# Nanobody design review: a DUF3168 domain-containing protein

A helix-borne methionine, with small alanines on one side and acidic residues on the other, marks this site on the target, a DUF3168 domain-containing protein. Nothing here is measured: the structures are computed, and every effect on binding is predicted by a computational model.

Target sequence: MKIGAAALQKALFEALKNDGELIETLGGERVYDHVPARTPFPYVTLGETMCRDWSTASEEGGEHFLNIQIWARESGRKRVLDIAAKIAMRLDEKPVEIEGHRLVNLMLTEVLARNTDGLGSYLGTMRYRAVTEPA

Starting nanobody: QVQLQESGGGLVQAGGSLRLSCAASGSIAGIKRATWYRQAPGKQREWVATMFSSGIILYASSVEGRFTLSRDNAKNTVYLQMNSLKPEDTAVYYCNLLIGGVHYWGQGTQVTVSS

Here is the predicted structure of the unmutated complex.
């Protein structure tokens, strides 16, 4: 059962796509759930969400595990870490409003940066755990 | 009223170490997030490191492996341990703490690294 998974993903996408500091760091509104052809680096993608029922005897809820990927070239590790910091600050600093749901918890659990081509290209992965309840 | 006090700066030779402190006073609430920035003369302010409420710490690539961010919740204090200092690390270091939904800034502490 996906308790608010689509609404959460939509809310995260909108929060990041509309964040001025992230947009400035990316050089444009380069946050995607479906990456266009020939997308210039750097950019951010929202990965697939795994959702589990997190209901109690008295309340329905969802537990979500999601990834945010950061794609960068030229000084890619620096770019990945700078972008990751902006994303993490945005999601921690301002509310993420989910249609029809309350965000109980949104926690950054891991950040990885991996060299993808042995040169300067990097993939950053930010892992989040979220808990939602119906509003 | 919450006030931040940075301390631990000073003059040190290249290769040396300093430990910066950022202490919050006047608050009942704990620190939710801690960020250090630095600004060298004539340059823009640069992000150095952030500790998030989850315990995840992110470092700028220029300091990763050399700087360590930590905190003492009982004292409402965060620390930036700076090892293997380089002349390029010379700057005024600023602490920003998120406490009770509000961002607080310290006044800055000078770090000078000589060759």
């Amino acid at each position: 059962m996906k308790i608010g998974a689509a609404a959460l993903q939509k809310a995260l996408f909108e929060a990041l796509k509309n964040d001025g500091e992230l947009i400035e760091t990316l050089g444009g509104e380069r946050v995607y759930d479906h990456v266009p052809a020939r997308t210039p680096f750097p950019y951010v993608t929202l990965g697939e969400t795994m959702c589990r029922d997190w209901s109690t005897a008295s309340e329905e809820g969802g537990e979500h595990f999601l990834n945010i990927q950061i794609w960068a070239r030229e000084s890619g590790r620096k770019r990945v870490l700078d972008i990751a910091a902006k994303i993490a600050m945005r999601l921690d600093e301002k509310p993420v409003e989910i249609e029809g749901h309350r965000l109980v918890n949104l926690m950054l659990t891991e950040v990885l940066a991996r060299n993808t081509d042995g040169l300067g290209s990097y993939l950053g992965t930010m892992r989040y755990r979220a808990v939602t309840e119906p509003a | 009223q919450v006030q931040l006090q940075e301390s631990g700066g000073g003059l040190v030779q290249a290769g040396g170490s300093l430990r910066l402190s950022c202490a919050a006073s006047g608050s009942i609430a704990g620190i939710k997030r801690a960020t250090w920035y630095r600004q060298a003369p004539g340059k823009q302010r640069e992000w150095v490191a952030t500790m998030f409420s989850s315990g995840i710490i992110l470092y700028a690539s220029s300091v990763e492996g050399r700087f360590t961010l930590s905190r003492d919740n009982a004292k409402n204090t965060v620390y930036l341990q700076m090892n293997s200092l380089k002349p390029e690390d010379t700057a005024v270091y600023y602490c920003n703490l998120l406490i009770g939904g509000v961002h607080y800034w310290g006044q800055g502490t000078q770090v000078t690294v000589s060759s």

Numbering runs sequentially along each chain and follows no antibody scheme. The site combines a helical face of the target, from R77 to E93 and including that methionine, M89, with a strand from M107 to V111. Each variant is built on, and compared with, the best nanobody so far, called the parent.

## CDR2 and the target's strand

The first variant is S54V/L58I. Binder S54 rests against target M107 and hydrogen-bonds to the L108 backbone, while binder L58 covers target A84, A85 and V111. Modelled in complex, the variant is seemingly a far weaker binder, with no reliable placement. Valine lacks serine's hydroxyl, and both new side chains branch near the backbone, so either could spoil the fit.

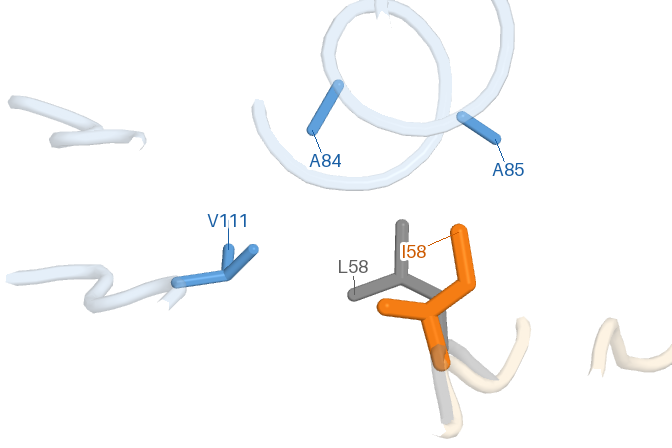
L58I laid onto the parent's pose, with the old side chain gray, the new one orange and target A84, A85 and V111 blue. These views use one predicted model apiece and draw its polar contacts as dashes; a bond that most other predictions lack is treated as absent in the text.

S54M/L98P replaces the same serine along with CDR3's L98, which grazes target D92. The pair is predicted to hurt binding, and the pose becomes uncertain. The lost hydroxyl may matter, or proline may distort CDR3.

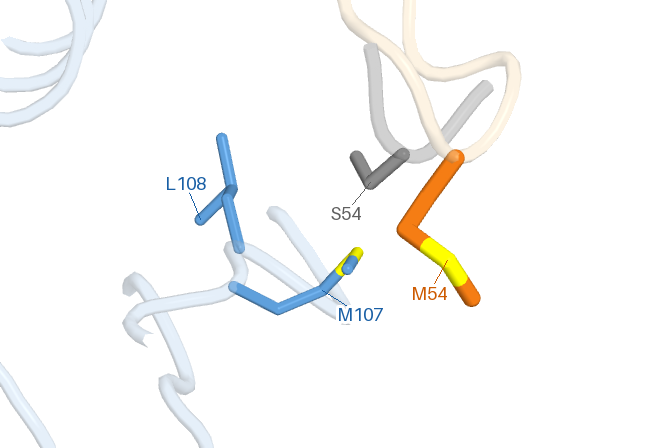
S54M beside target M107 and L108.

R33I/I56P alters CDR1's R33, salt-bridged to target D92 and E93, and CDR2's I56, which lies along target L108, T109 and E110. Computed binding is much weaker, and no clear complex emerges. Isoleucine offers the acids no polar partner, and proline could bend CDR2 away from the strand.

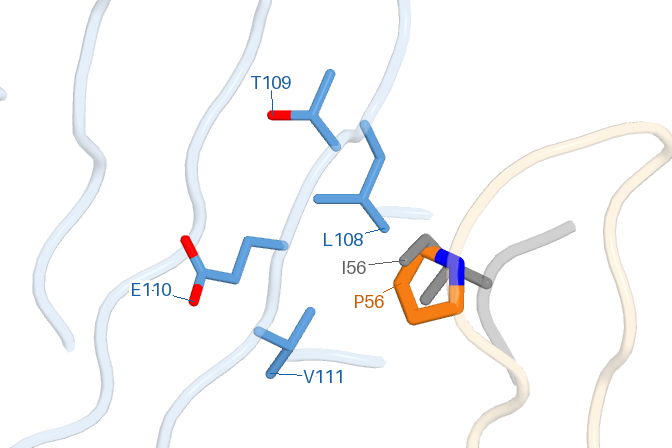
I56P overlaid on the parent's pose, with target L108 through V111.

S53G/I56L changes binder S53, which has no steady contact, and swaps the strand-facing isoleucine for its isomer. Against the parent, the variant is predicted to be worse, and its placement is unresolved. Glycine may loosen the loop, or leucine's shape may suit the strand less well.

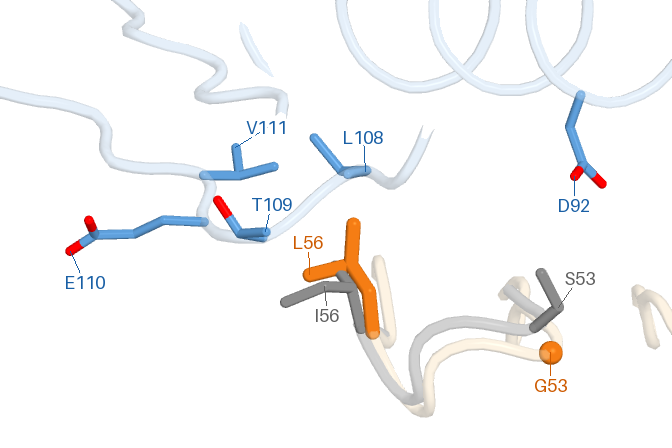
S53G/I56L overlaid on the parent's pose, with target D92 and L108 through V111.

F52I replaces a CDR2 ring that sits on target A88. The predicted effect is a tighter hold, and this variant becomes the parent. I52 touches target A88, D92 and L108, and binder S53 now hydrogen-bonds to D92 through both backbone and side chain. Binder R33 loses its bridge to D92, and I56 its contact with target T109. The smaller side chain plausibly lets the loop settle nearer the aspartate.

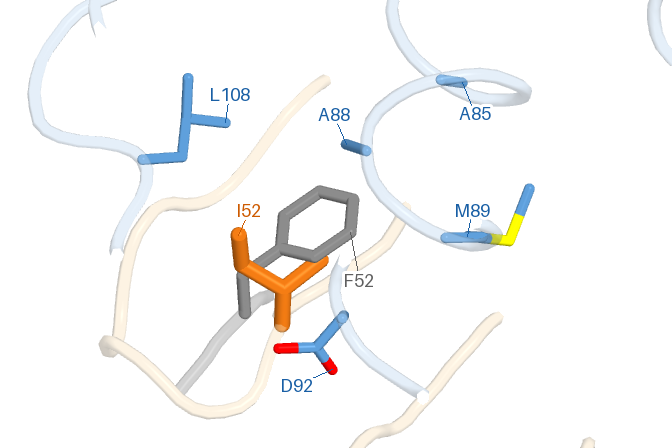
F52I among target A85, A88, M89, D92 and L108.

## CDR1, CDR3 and the acidic end of the helix

L98Y puts a phenol ring where the binder's leucine just brushes target E93. In the model, this variant appears to bind far more weakly and finds no dependable pose. Tyrosine may be too bulky in this parent, where binder R33 also reaches E93.

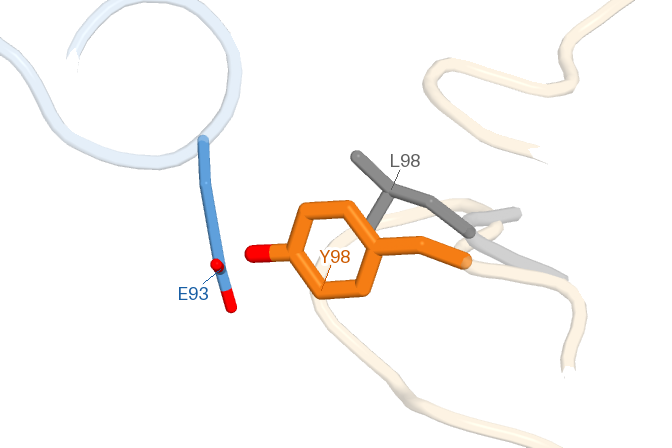
L98Y beside target E93.

R33Y/L98Y adds a second tyrosine in place of R33, which now lies against target M89 and E93, hydrogen-bonding to the former's backbone and forming a salt bridge with the latter. The combination is predicted to harm binding badly, leaving no trustworthy contacts. If crowding is the trouble, another large ring apparently does not relieve it.

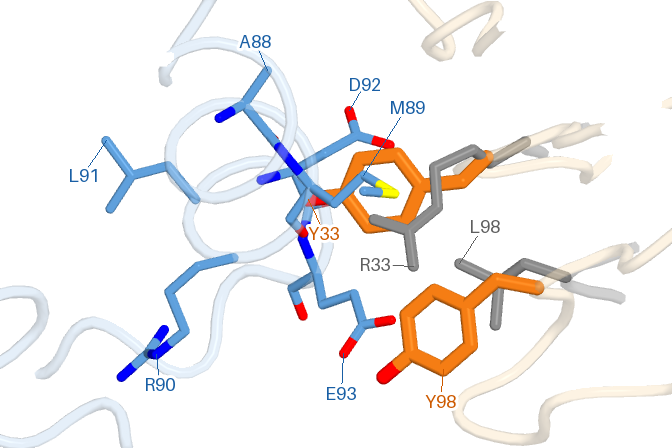
R33Y/L98Y overlaid on the parent's pose, with target A88 through E93.

R33Y alone replaces that arginine, with its contacts to target M89 and E93, and leaves binder L98 intact. Computed binding is much weaker, with no settled pose. Here the loss belongs to one substitution: tyrosine probably cannot reproduce arginine's polar contacts in the space available.

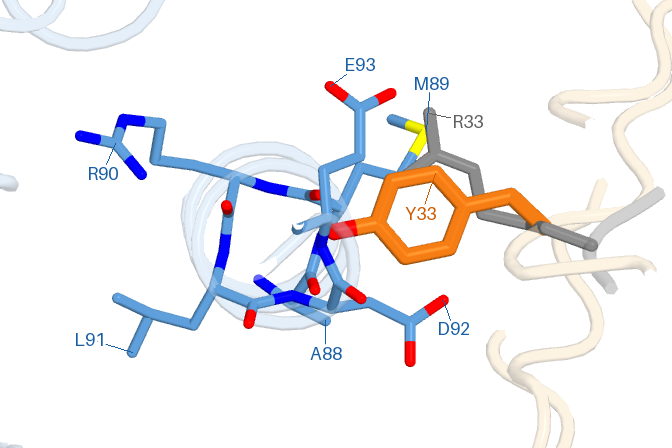
R33Y overlaid on the parent's pose, near target M89, D92 and E93.

K32D/R33L changes the same arginine and its neighbour K32, which lightly touches target D92. The prediction is far worse than for the parent, and the binding geometry is unclear. Trading two positive charges for an acid and a hydrocarbon likely suits this acidic patch poorly.

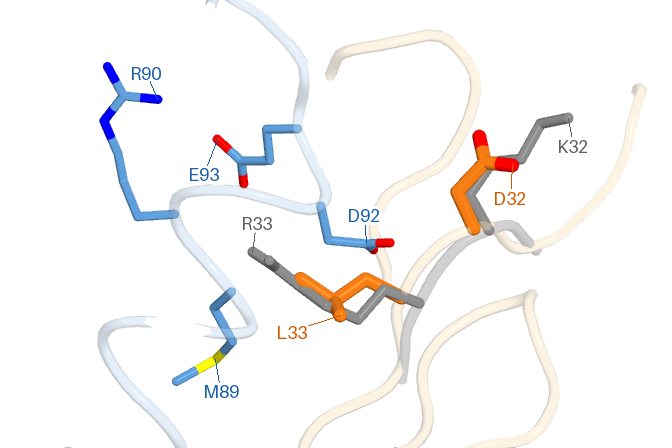
K32D/R33L overlaid on the parent's pose, with target M89, R90, D92 and E93.

## Across the helix and strand

I56Y/L58I alters binder residues that, in this parent, touch target L108 and V111 respectively. The modelled hold is much looser, with no convincing placement. Tyrosine may overfill the space by the strand, though L58I, shared with the first variant, is also suspect.

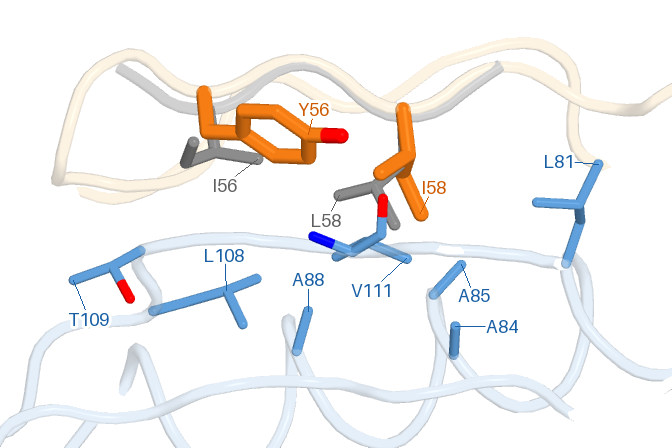
I56Y/L58I overlaid on the parent's pose, near target A84, A85, L108, T109 and V111.

R33Y/I56V replaces the arginine facing target M89 and E93 and shortens the isoleucine on target L108. As modelled, it seems a far weaker binder and lacks a reliable pose. R33Y alone suffices to explain this, so little can be inferred about valine.

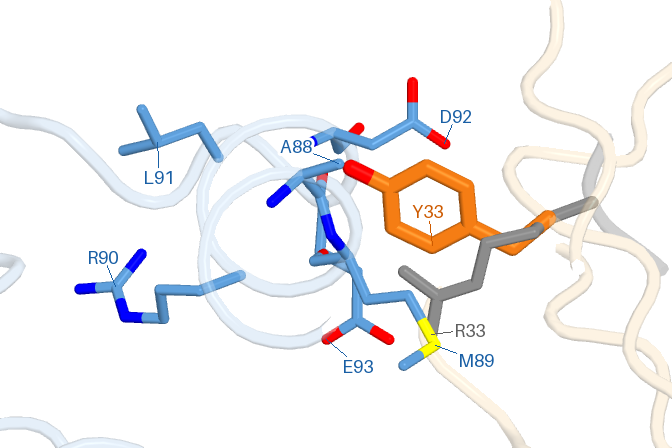
R33Y from R33Y/I56V, overlaid on the parent's pose with target A88 through E93.

R33H/Y59G gives that arginine's place to histidine and removes the side chain of binder Y59, which skims target L81. The pair is predicted to help binding and is carried forward. H33 keeps the packing on target M89 but none of arginine's polar bonds, and G59 remains marginal. Binder I56 regains target T109, while I52 leaves target D92. These contacts do not explain the gain, and neither substitution can claim it alone, but the salt bridge to E93 is evidently dispensable.

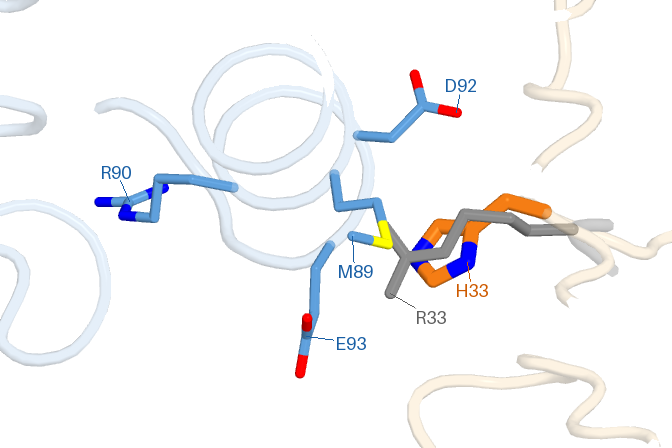
R33H beside target M89, R90, D92 and E93.

I56V/L98Y changes the isoleucine on target L108 and T109 and the leucine now resting on target E93. Computed binding is tighter, making this the parent. V56 and Y98 keep those partners, and binder H33 gains packing and a hydrogen bond with E93. Histidine may leave room for a tyrosine that arginine does not, although valine's share of the gain is unknown.

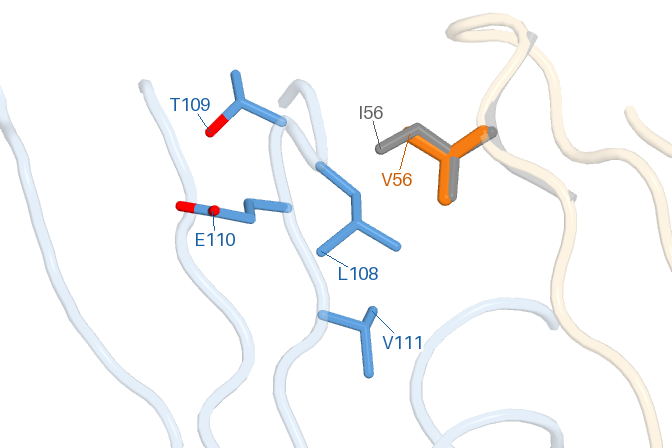
I56V along target L108 through V111.

## CDR2 and the hydrophobic patch

I52K/S54W replaces the isoleucine on target A88 and L108 and the serine that touches target M107 and bonds to the L108 backbone. Relative to the parent, the prediction is far worse, with no well-defined complex. Lysine would bring charge into a nonpolar contact, and tryptophan probably cannot fit where serine does.

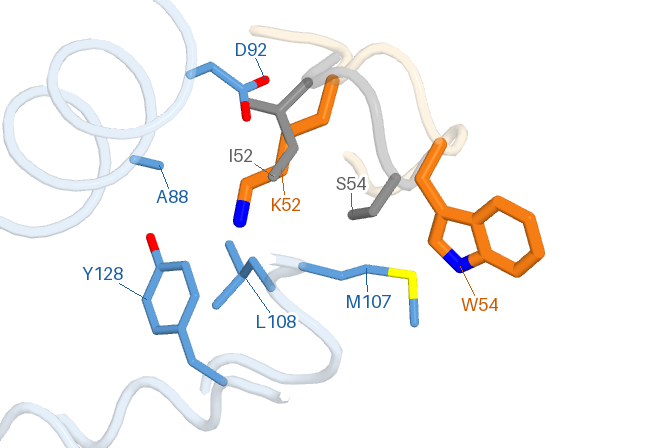
I52K/S54W overlaid on the parent's pose, with target A88, D92, M107, L108 and Y128.

L58Y/Y98H changes the leucine on target A84 and V111 and the tyrosine on target E93. The expected hold is much looser, and the pose is in doubt. A ring at binder position 58 may crowd the helix, or histidine may cover E93 less well.

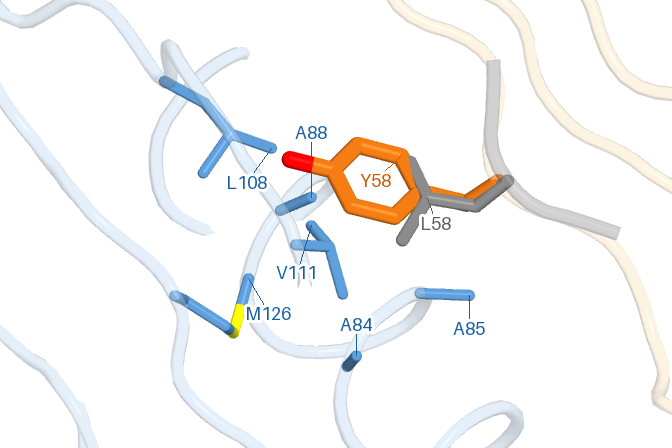
L58Y overlaid on the parent's pose, with target A84, A85, A88, L108, V111 and M126.

I52F/G59Y restores two starting residues, where isoleucine touches target A88 and L108 and glycine hardly reaches target L81. Modelled in complex, it is seemingly a stronger binder and is kept. F52 spans target A88, M89 and L108, and binder L58 regains target A85. Binder H33 shifts its packing from target E93 to D92, while S53 loses its bonds to that aspartate. Broader nonpolar packing may compensate, but Y59, though still peripheral, could contribute indirectly. Given the earlier F52I result, the preference at position 52 may depend on its neighbours.

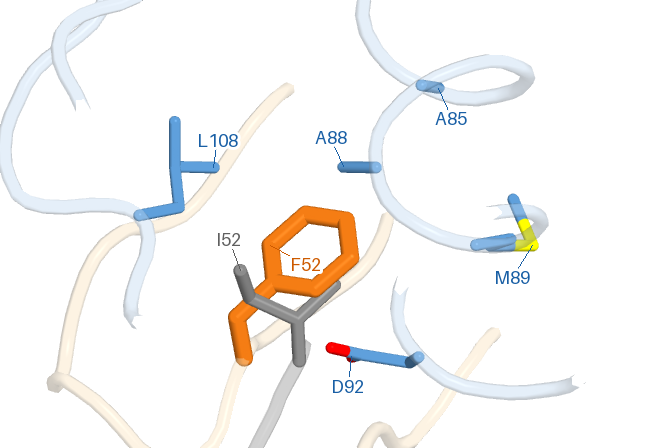
I52F among target A85, A88, M89, D92 and L108.

## The whole interface

The best design differs from the start by R33H/I56V/L98Y. It is predicted to bind far better, with a confidently modelled interface.

Final nanobody: QVQLQESGGGLVQAGGSLRLSCAASGSIAGIKHATWYRQAPGKQREWVATMFSSGVILYASSVEGRFTLSRDNAKNTVYLQMNSLKPEDTAVYYCNLYIGGVHYWGQGTQVTVSS

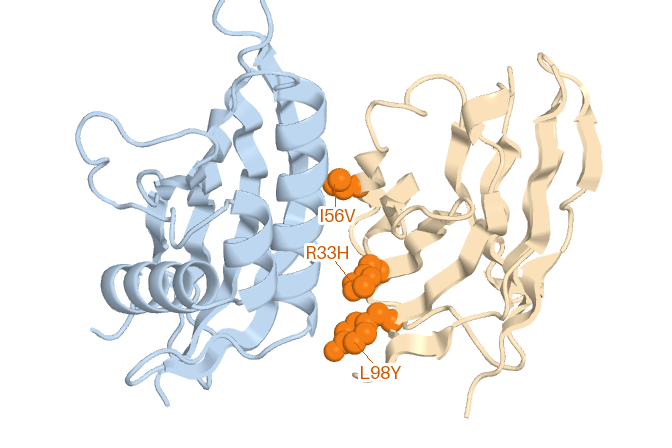
The final complex, with the target pale blue, the binder pale orange and the R33H/I56V/L98Y side chains as orange spheres.

The predictions favor a nonpolar CDR2 surface bridging helix and strand: F52 on target A88, M89 and L108, V56 on target L108 and T109, and L58 on target A84, A85 and V111. Small, polar S54 supplies a hydrogen bond to the strand's backbone. At the acidic end, they favor binder H33 together with Y98, the histidine lying on target M89 and D92 and bonding to E93, against which the tyrosine packs. Binder K32 and H103 also meet these acids.

The framework contacts remain untested: W47 on target L81, D82 and A85, T50 on target M89, S61 on target K78, and E64 in a salt bridge with target R77.

The clearest things to avoid in the binder are tyrosine at 33, and Y98 while R33 remains. On the weaker evidence of paired substitutions, the predictions also disfavor aliphatic residues at 33, an acid at 32, lysine at 52, proline at 56 or 98, leucine or tyrosine at 56, and the replacements tried for S54 and L58.